# Designing a nanobody against a carrier domain-containing protein

The target was a carrier domain-containing protein.

Target sequence: MPENAELRKVADFLATQPAAAEVTYDDLTRAKTREELGISSLNMILILVNYLKEHTGGTVALKPEWVSRLNDVEGILSVFREIDRESRTAASA

Starting nanobody, numbered sequentially along the chain: QVQLQESGGGLVQAGGSLRLSCAASGNISSFFLVGWYRQAPGKERELVAGILSDGSTEYADSVKGRFTISRDNAKNTVYLQMNSLKPEDTAVYYCAVIEMRIPSSSEDYIYWGQGTQVTVSS

Folding the sequences together gives this model.
């Protein structure tokens, strides 16, 4: 099957995170939920903060609505996509 | 830096109730997440109940209908009311907070309490 570029990017980032280092691209194609990936809710929040810190200088601003969106793979992708979009906007300023 | 002090743990018979308290220094309304996590021997620390800055709540499936998280912003205190306790609820319970805004350079952005033991006897 052709690789999904968005899933590949997420898999590559998760590979840098100790709590998710064993999650593979194939796991992401099969799983529907965060729990199926073996990532606890706390660890997923930590992973999210680390992603934000790589894209944000100064103060990291967290959005409460992200937490419920981190329970499934589609939600995780949507949050990372949102962060990517906001990072490109800040960089172009 | 947020300081957290848990209280209310102890030994209780199955079917009983306990109320955990977590007193915070500083401004609790700045929290992105205020939660109660627990860790049983040999298991990973897991979210039991959380309350977000907008007041929405999250519960683990294993405790829904039995546990209630709440907060009192004037007292900078978060509560976990635990009813219908089961031996499987035995764990160390930790209060945890993540602030809404944290320095990107901070390595320690989760503030944990010291933990309080809850033991539910059969």
């Amino acid at each position: 099957m052709p690789e999904n570029a968005e899933l590949r990017k997420v898999a590559d980032f998760l590979a840098t995170q100790p709590a998710a280092a064993e999650v593979t691209y194939d796991d992401l194609t099969r799983a529907k939920t965060r729990e199926e990936l073996g990532i606890s809710s706390l660890n997923m929040i930590l992973i999210l903060v680390n992603y934000l810190k790589e894209h944000t200088g100064g103060t990291v601003a967290l959005k409460p609505e992200w937490v419920s969106r981190l329970n499934d793979v589609e939600g995780i992708l949507s949050v990372f996509r949102e962060i990517d979009r906001e990072s490109r906007t800040a960089a172009s300023a | 830096q947020v300081q957290l002090q848990e209280s209310g743990g102890g030994l209780v018979q199955a079917g009983g109730s306990l109320r955990l308290s977590c007193a915070a220094s500083g401004n609790i309304s700045s929290f992105f997440l205020v939660g109660w996590y627990r860790q049983a021997p040999g298991k990973e620390r897991e979210l039991v109940a959380g309350i977000l800055s907008d007041g929405s709540t999250e519960y683990a499936d294993s405790v829904k209908g039995r546990f209630t998280i709440s907060r009192d912003n004037a007292k900078n205190t978060v509560y976990l009311q635990m009813n219908s306790l089961k031996p499987e609820d035995t764990a160390v319970y930790y209060c945890a907070v993540i602030e809404m805004r944290i320095p990107s350079s901070s390595e320690d952005y989760i503030y944990w309490g010291q933990g309080t033991q809850v033991t539910v006897s059969s």

All structures and binding outcomes here were predicted by a model; none was measured.

## CDR3 and the target's loop

The first design, M100R, ranked far better than the starting nanobody and became the working design. In CDR3, arginine kept methionine's backbone hydrogen bond to target L62 but gave up its contact with P64. Elsewhere, binder F32 reached target V49, binder L47 met target L46, and binder D54 met target P64. The gain may have come from this wider fit, since the arginine itself added no contact.

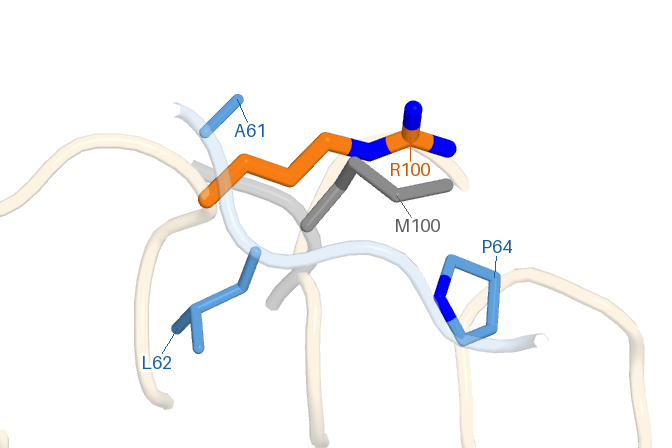
M100R near target A61, L62 and P64, with the old side chain in gray, the new one in orange and target residues in blue. Throughout, dashed lines are the polar contacts of just the one model drawn; some don't hold up in repeat predictions, and the text doesn't count them.

D54N+E99P+R100P+R101Y scored above that and took over as the working design. Y101 lay along target T59, V60 and A61, where arginine had touched A61 and hydrogen-bonded to the T59 backbone. P100 preserved the bond to target L62, P99 grazed L62 as glutamate had, and N54 in CDR2 stayed against target P64. Prolines restrict a backbone and may have steadied CDR3, but no edit could be credited individually.

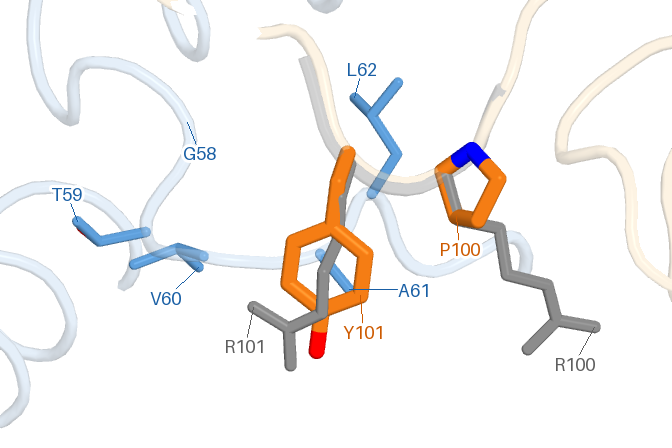
R101Y and R100P beside target G58, T59, V60, A61 and L62.

Y101K was predicted to be harmless, ranking about level, and was not carried forward. Lysine let go of target T59 but still rested against V60 and A61. Its long carbon stem could apparently stand in for the ring.

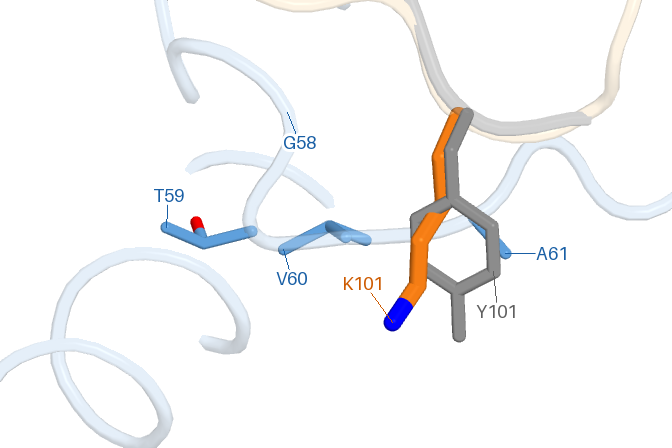
Y101K beside target G58, T59, V60 and A61.

## CDR1, CDR3 and the target's helices

With F32L, the design ranked far lower than the working design. The CDR1 phenylalanine had spanned target I45, V49, L62, K63, P64 and V67; leucine reached only L62 and P64. The nanobody changed position, and CDR2 lost contacts with target P64 and V67. Leucine is hydrophobic too, so this patch probably needed the ring's size and shape.

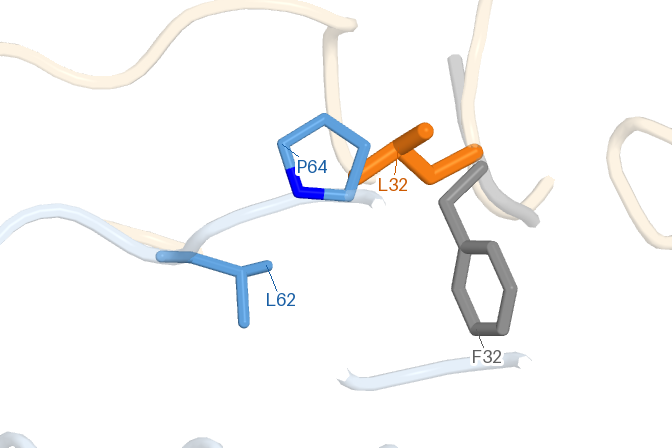
F32L near target L62 and P64, with the old binder laid onto the new pose.

F32L+N54K+I98T+Y101W also scored far below the working design. L32 again covered only target L62 and P64, K54 left P64, T98 lost isoleucine's contact with V49, and W101 merely brushed A61 as the binder moved. F32L had been very harmful alone, so the part played by the others was unclear.

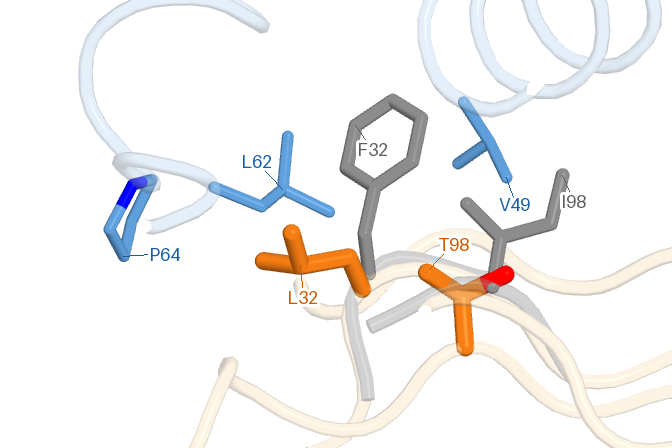
F32L and I98T near target V49, L62 and P64, with the old binder laid onto the new pose.

Y101V+I102Y+P103F+Y109S, all in CDR3, ranked far worse. Binder I102 had nestled among target V49, L52, K53 and L62, with a backbone hydrogen bond to G58; tyrosine kept only V49 and K53. S109 hydrogen-bonded to target K53 but lost the ring's contact with V49 and its bond to N50. V101 retained only target A61, and F103 found no lasting partner. The added rings apparently could not replace the lost fit.

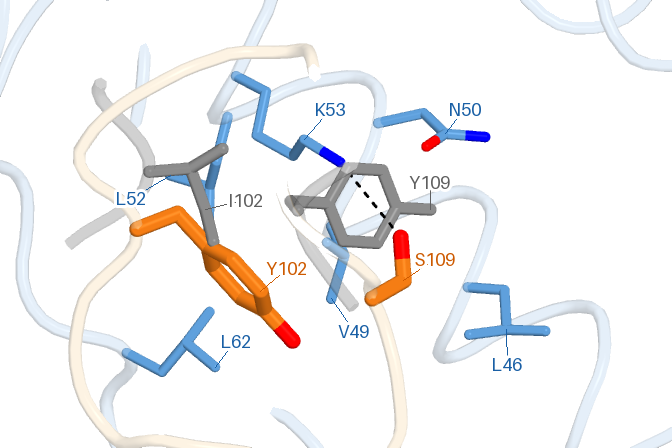
I102Y and Y109S among target L46, V49, N50, L52, K53 and L62.

The combination F32Y+P99I+P100E+S106T was predicted to be very harmful. Y32 held target L62, P64 and V67 but lost I45, V49 and K63, and the binder sat differently. The backbone-mediated bonds from position 100 to target L62 and from 106 to target K53 disappeared, while I99 still only skimmed L62. Tyrosine's hydroxyl may have suited the hydrophobic patch poorly, though it was not tested alone.

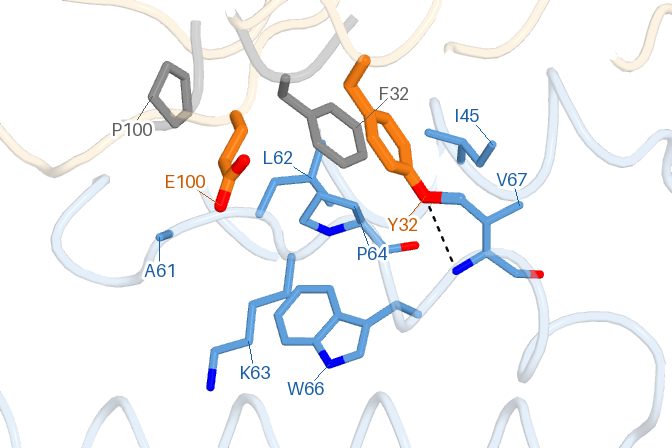
F32Y and P100E with target I45, A61, L62, K63, P64, W66 and V67.

F32V+N54A+P99W+Y101N landed far below the working design in the ranking. Like leucine, V32 touched only target L62 and P64, and the nanobody moved. A54 lost target P64, N101 hardly reached A61, and W99 gained nothing for its bulk. This fitted a need for a ring at 32 without isolating it.

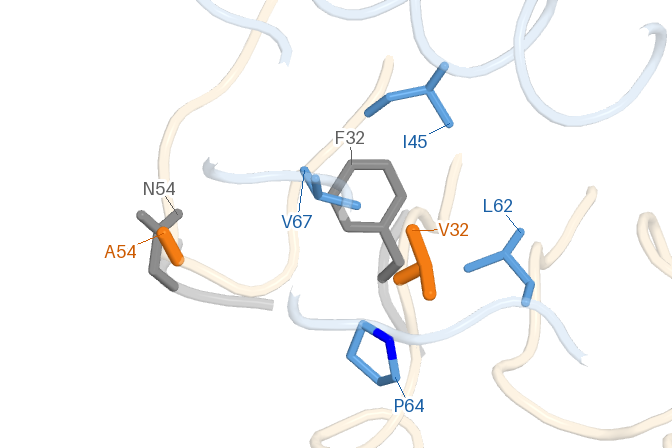
F32V and N54A near target I45, L62, P64 and V67, with the old binder laid onto the new pose.

On its own, I98A scored far lower. This CDR3 isoleucine had leaned against target V49, whereas alanine only grazed L62. The binder repositioned, with F32 also losing target V49 and framework L47 losing target L46. A modest hydrophobic contact thus seemed to support the fit of other residues.

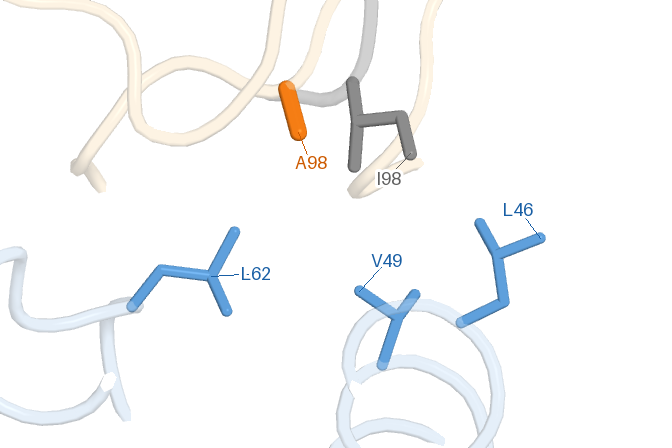
I98A near target L46, V49 and L62.

## CDR2 and the middle of CDR3

E58V+Y101Q+I102E+P103Y ranked much worse than the working design. Binder E58 in CDR2 had hydrogen-bonded to target S41 and lain against L42 and I45; valine simply touched S41. Q101 kept only target A61, neither E102 nor Y103 held a contact, and the binding position changed. A charge at the largely hydrophobic site of 102 was one plausible cause among several.

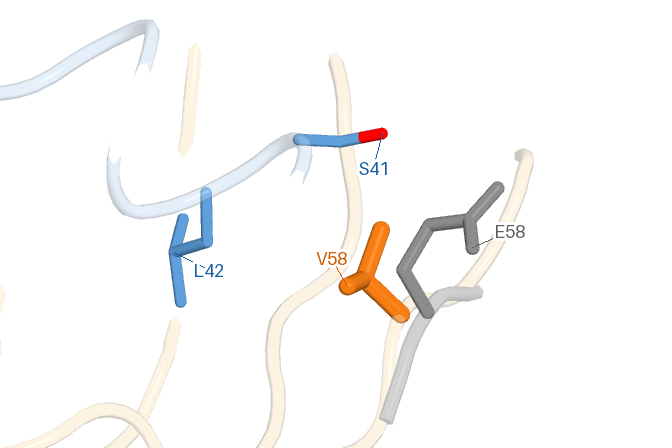
E58V near target S41 and L42, with the old binder laid onto the new pose.

Y59R left the ranking essentially unchanged, and the working design stayed. Both side chains at this CDR2 position only skirted target S41 and L42, which probably explained why a new charge mattered so little.

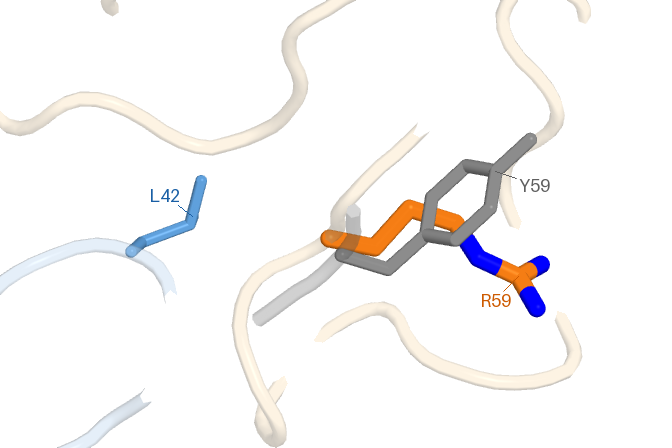
Y59R near target L42.

Y101I scored about even with the working design and was not adopted. Isoleucine touched target G58 and A61 in place of tyrosine's T59, V60 and A61. As with lysine, a substantial side chain that still reached A61 seemed sufficient.

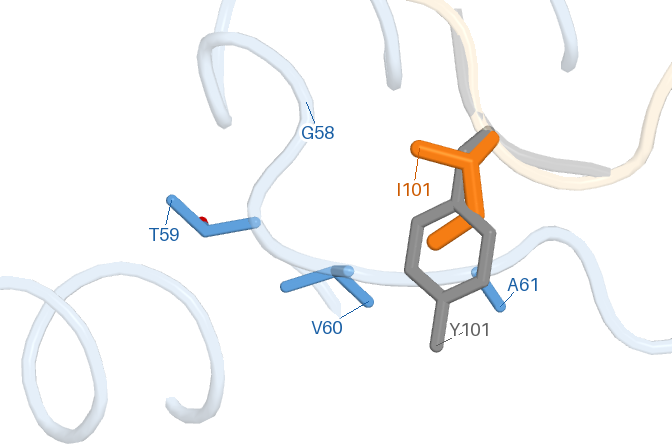
Y101I beside target G58, T59, V60 and A61.

## The base of CDR3 and neighboring loops

P99S was predicted to be strongly harmful. Serine, like proline, made only glancing contact with target L62, yet binder F32 lost target I45 and V49, and binder L47 lost target L46. Binder D61 also came near the like-charged target E35. Proline's contribution was probably indirect, through the shape it gave CDR3.

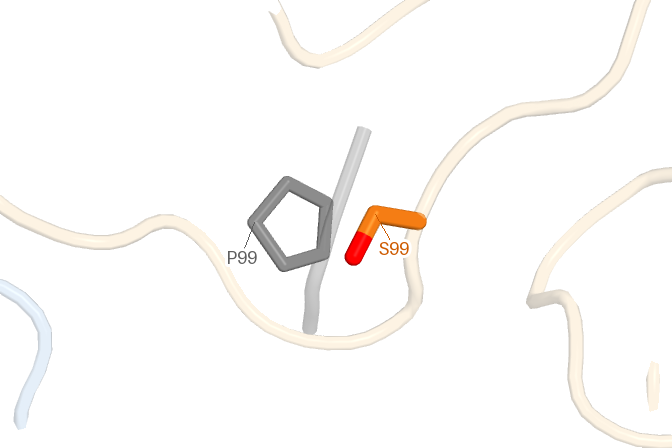
P99S, with no target residue close enough to be drawn.

F31Y+N54D+P99E+P100M, which restored the starting residues at 54, 99 and 100, ranked far lower. Position 31 in CDR1 stayed clear of the target, D54 still touched target P64, E99 brushed L62, and M100 kept the backbone bond to L62. These contacts did not explain the drop; losing both prolines might have loosened the loop.

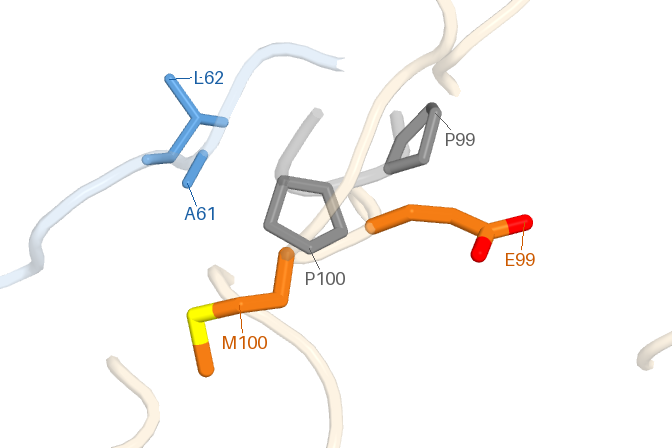
P100M and P99E near target A61 and L62.

P100L+I102V+S104D+S106Y scored plainly below the working design. L100 and Y106 preserved the hydrogen bonds to target L62 and K53, and D104 added a backbone bond to G57, which serine had only touched. The shorter V102, however, kept target K53 and L62 while losing V49, L52 and the bond to G58. That loss, or the missing proline, may have outweighed the new bond.

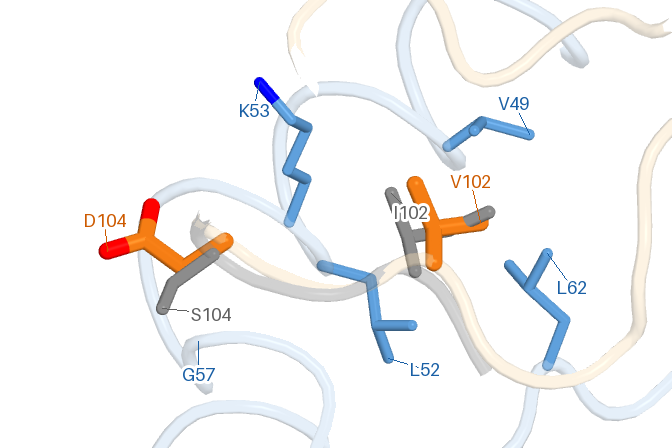
I102V and S104D with target V49, L52, K53, G57 and L62.

## CDR2 and CDR3 at either end of the site

The single edit E58W ranked far worse. Tryptophan touched target S41 but lost glutamate's hydrogen bond to it, along with the contacts to L42 and I45. Binder F32 and I98 both came away from target V49. This spot seemed to suit a slender side chain with a polar tip better than a bulky ring.

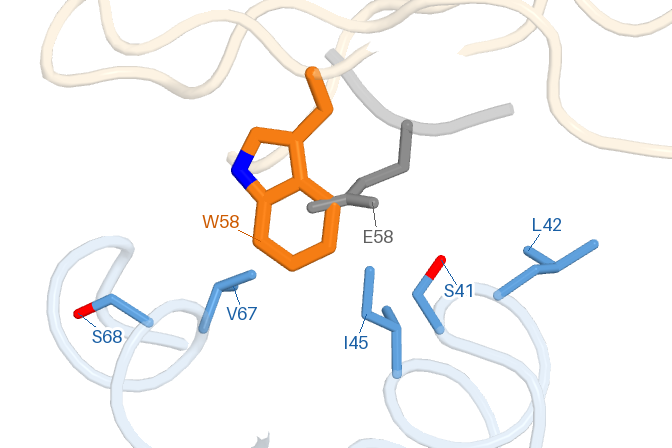
E58W among target S41, L42, I45, V67 and S68.

For I102R, the prediction was one of great harm. Arginine lost isoleucine's seat among target V49, L52, K53 and L62 and its backbone bond to G58, which it now hardly touched. The nanobody moved, and a new salt bridge from binder D108 to target K53 did not compensate. A long, positive side chain probably fitted badly in a hydrophobic niche bordered by lysine.

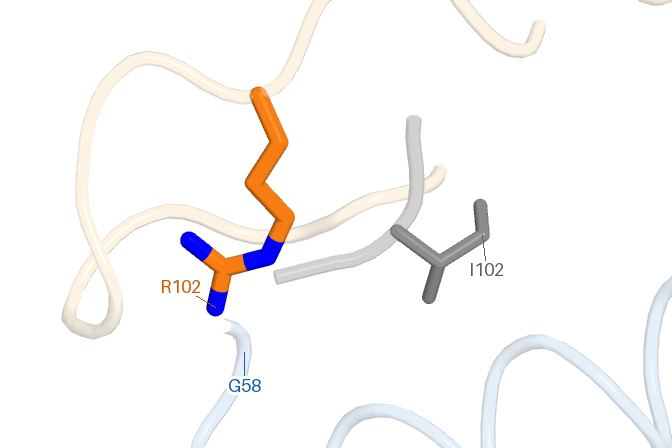
I102R near target G58, with the old binder laid onto the new pose.

Binder L52W scored well below the working design, a large drop. The CDR2 leucine had rested on target P64 and V67; tryptophan kept V67 and reached S41 and I45 instead of P64. The binder was displaced, and F32 lost target V49 and P64. The larger ring apparently won its contacts at the expense of the existing fit.

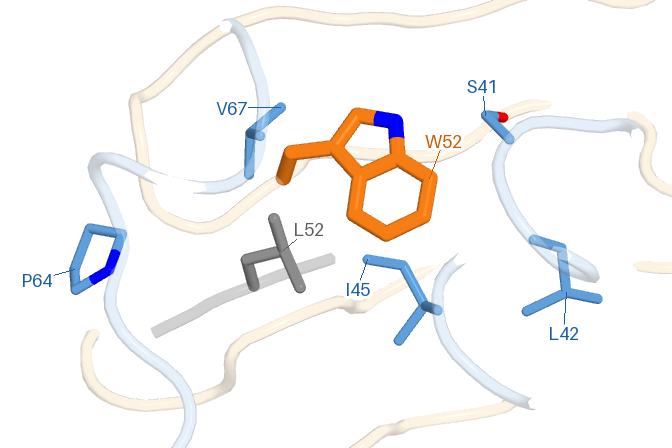
Binder L52W among target S41, L42, I45, P64 and V67.

Y101G ranked far lower. Where tyrosine had lain along target T59, V60 and A61, glycine only skimmed A61 and L62. The nanobody settled elsewhere, and F32 lost target I45, V49 and V67. Since lysine and isoleucine had been tolerated, the likely trouble was having no side chain at all, or glycine's added flexibility.

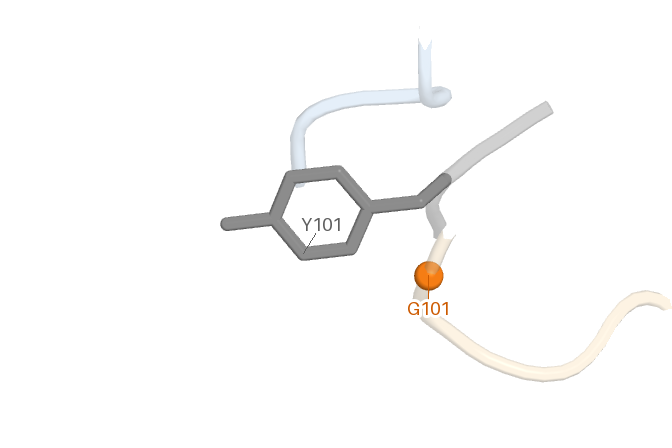
Y101G, with the old binder laid onto the new pose and no target residue close enough to be drawn.

## What this target wants

The best design overall was the second, carrying D54N+E99P+M100P+R101Y relative to the start. It ranked far above the starting nanobody, and its interface was predicted with confidence.

Final sequence: QVQLQESGGGLVQAGGSLRLSCAASGNISSFFLVGWYRQAPGKERELVAGILSNGSTEYADSVKGRFTISRDNAKNTVYLQMNSLKPEDTAVYYCAVIPPYIPSSSEDYIYWGQGTQVTVSS

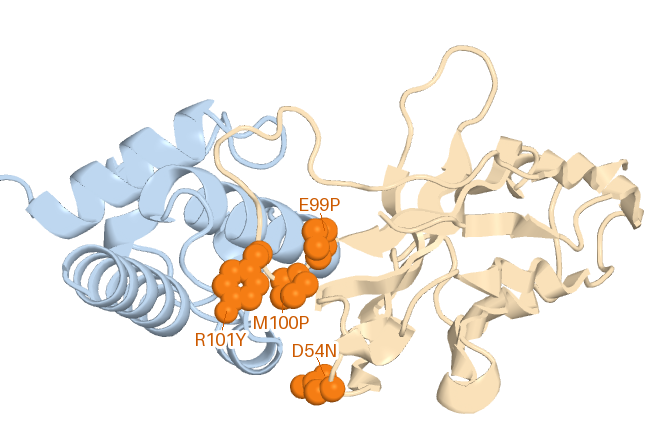
The whole final complex, with the target in pale blue, the binder in pale orange and side chains that differ from the start as orange spheres.

The predictions favored closely fitted hydrophobic side chains: phenylalanine at binder 32 across the target patch from I45 to V67, isoleucine at 98 against target V49, isoleucine at 102 among target V49, L52, K53 and L62, and leucine at 52 over target P64 and V67. Glutamate at binder 58 suited target S41 and its hydrophobic neighbors.

They also favored proline at 99, probably for loop shape, and a CDR3 whose backbone hydrogen-bonded to target L62 and G58. P100 and Y109 belonged to this arrangement, though neither was tested in isolation. There was more freedom at binder 101, where tyrosine, lysine and isoleucine ranked alike, and at 59, which accepted arginine.

The predictions argued against shrinking 32 or 98, putting tryptophan at 52 or 58, placing a charge at 102, and using serine at 99 or glycine at 101. New contacts elsewhere did not make up for disturbing the fit around target V49.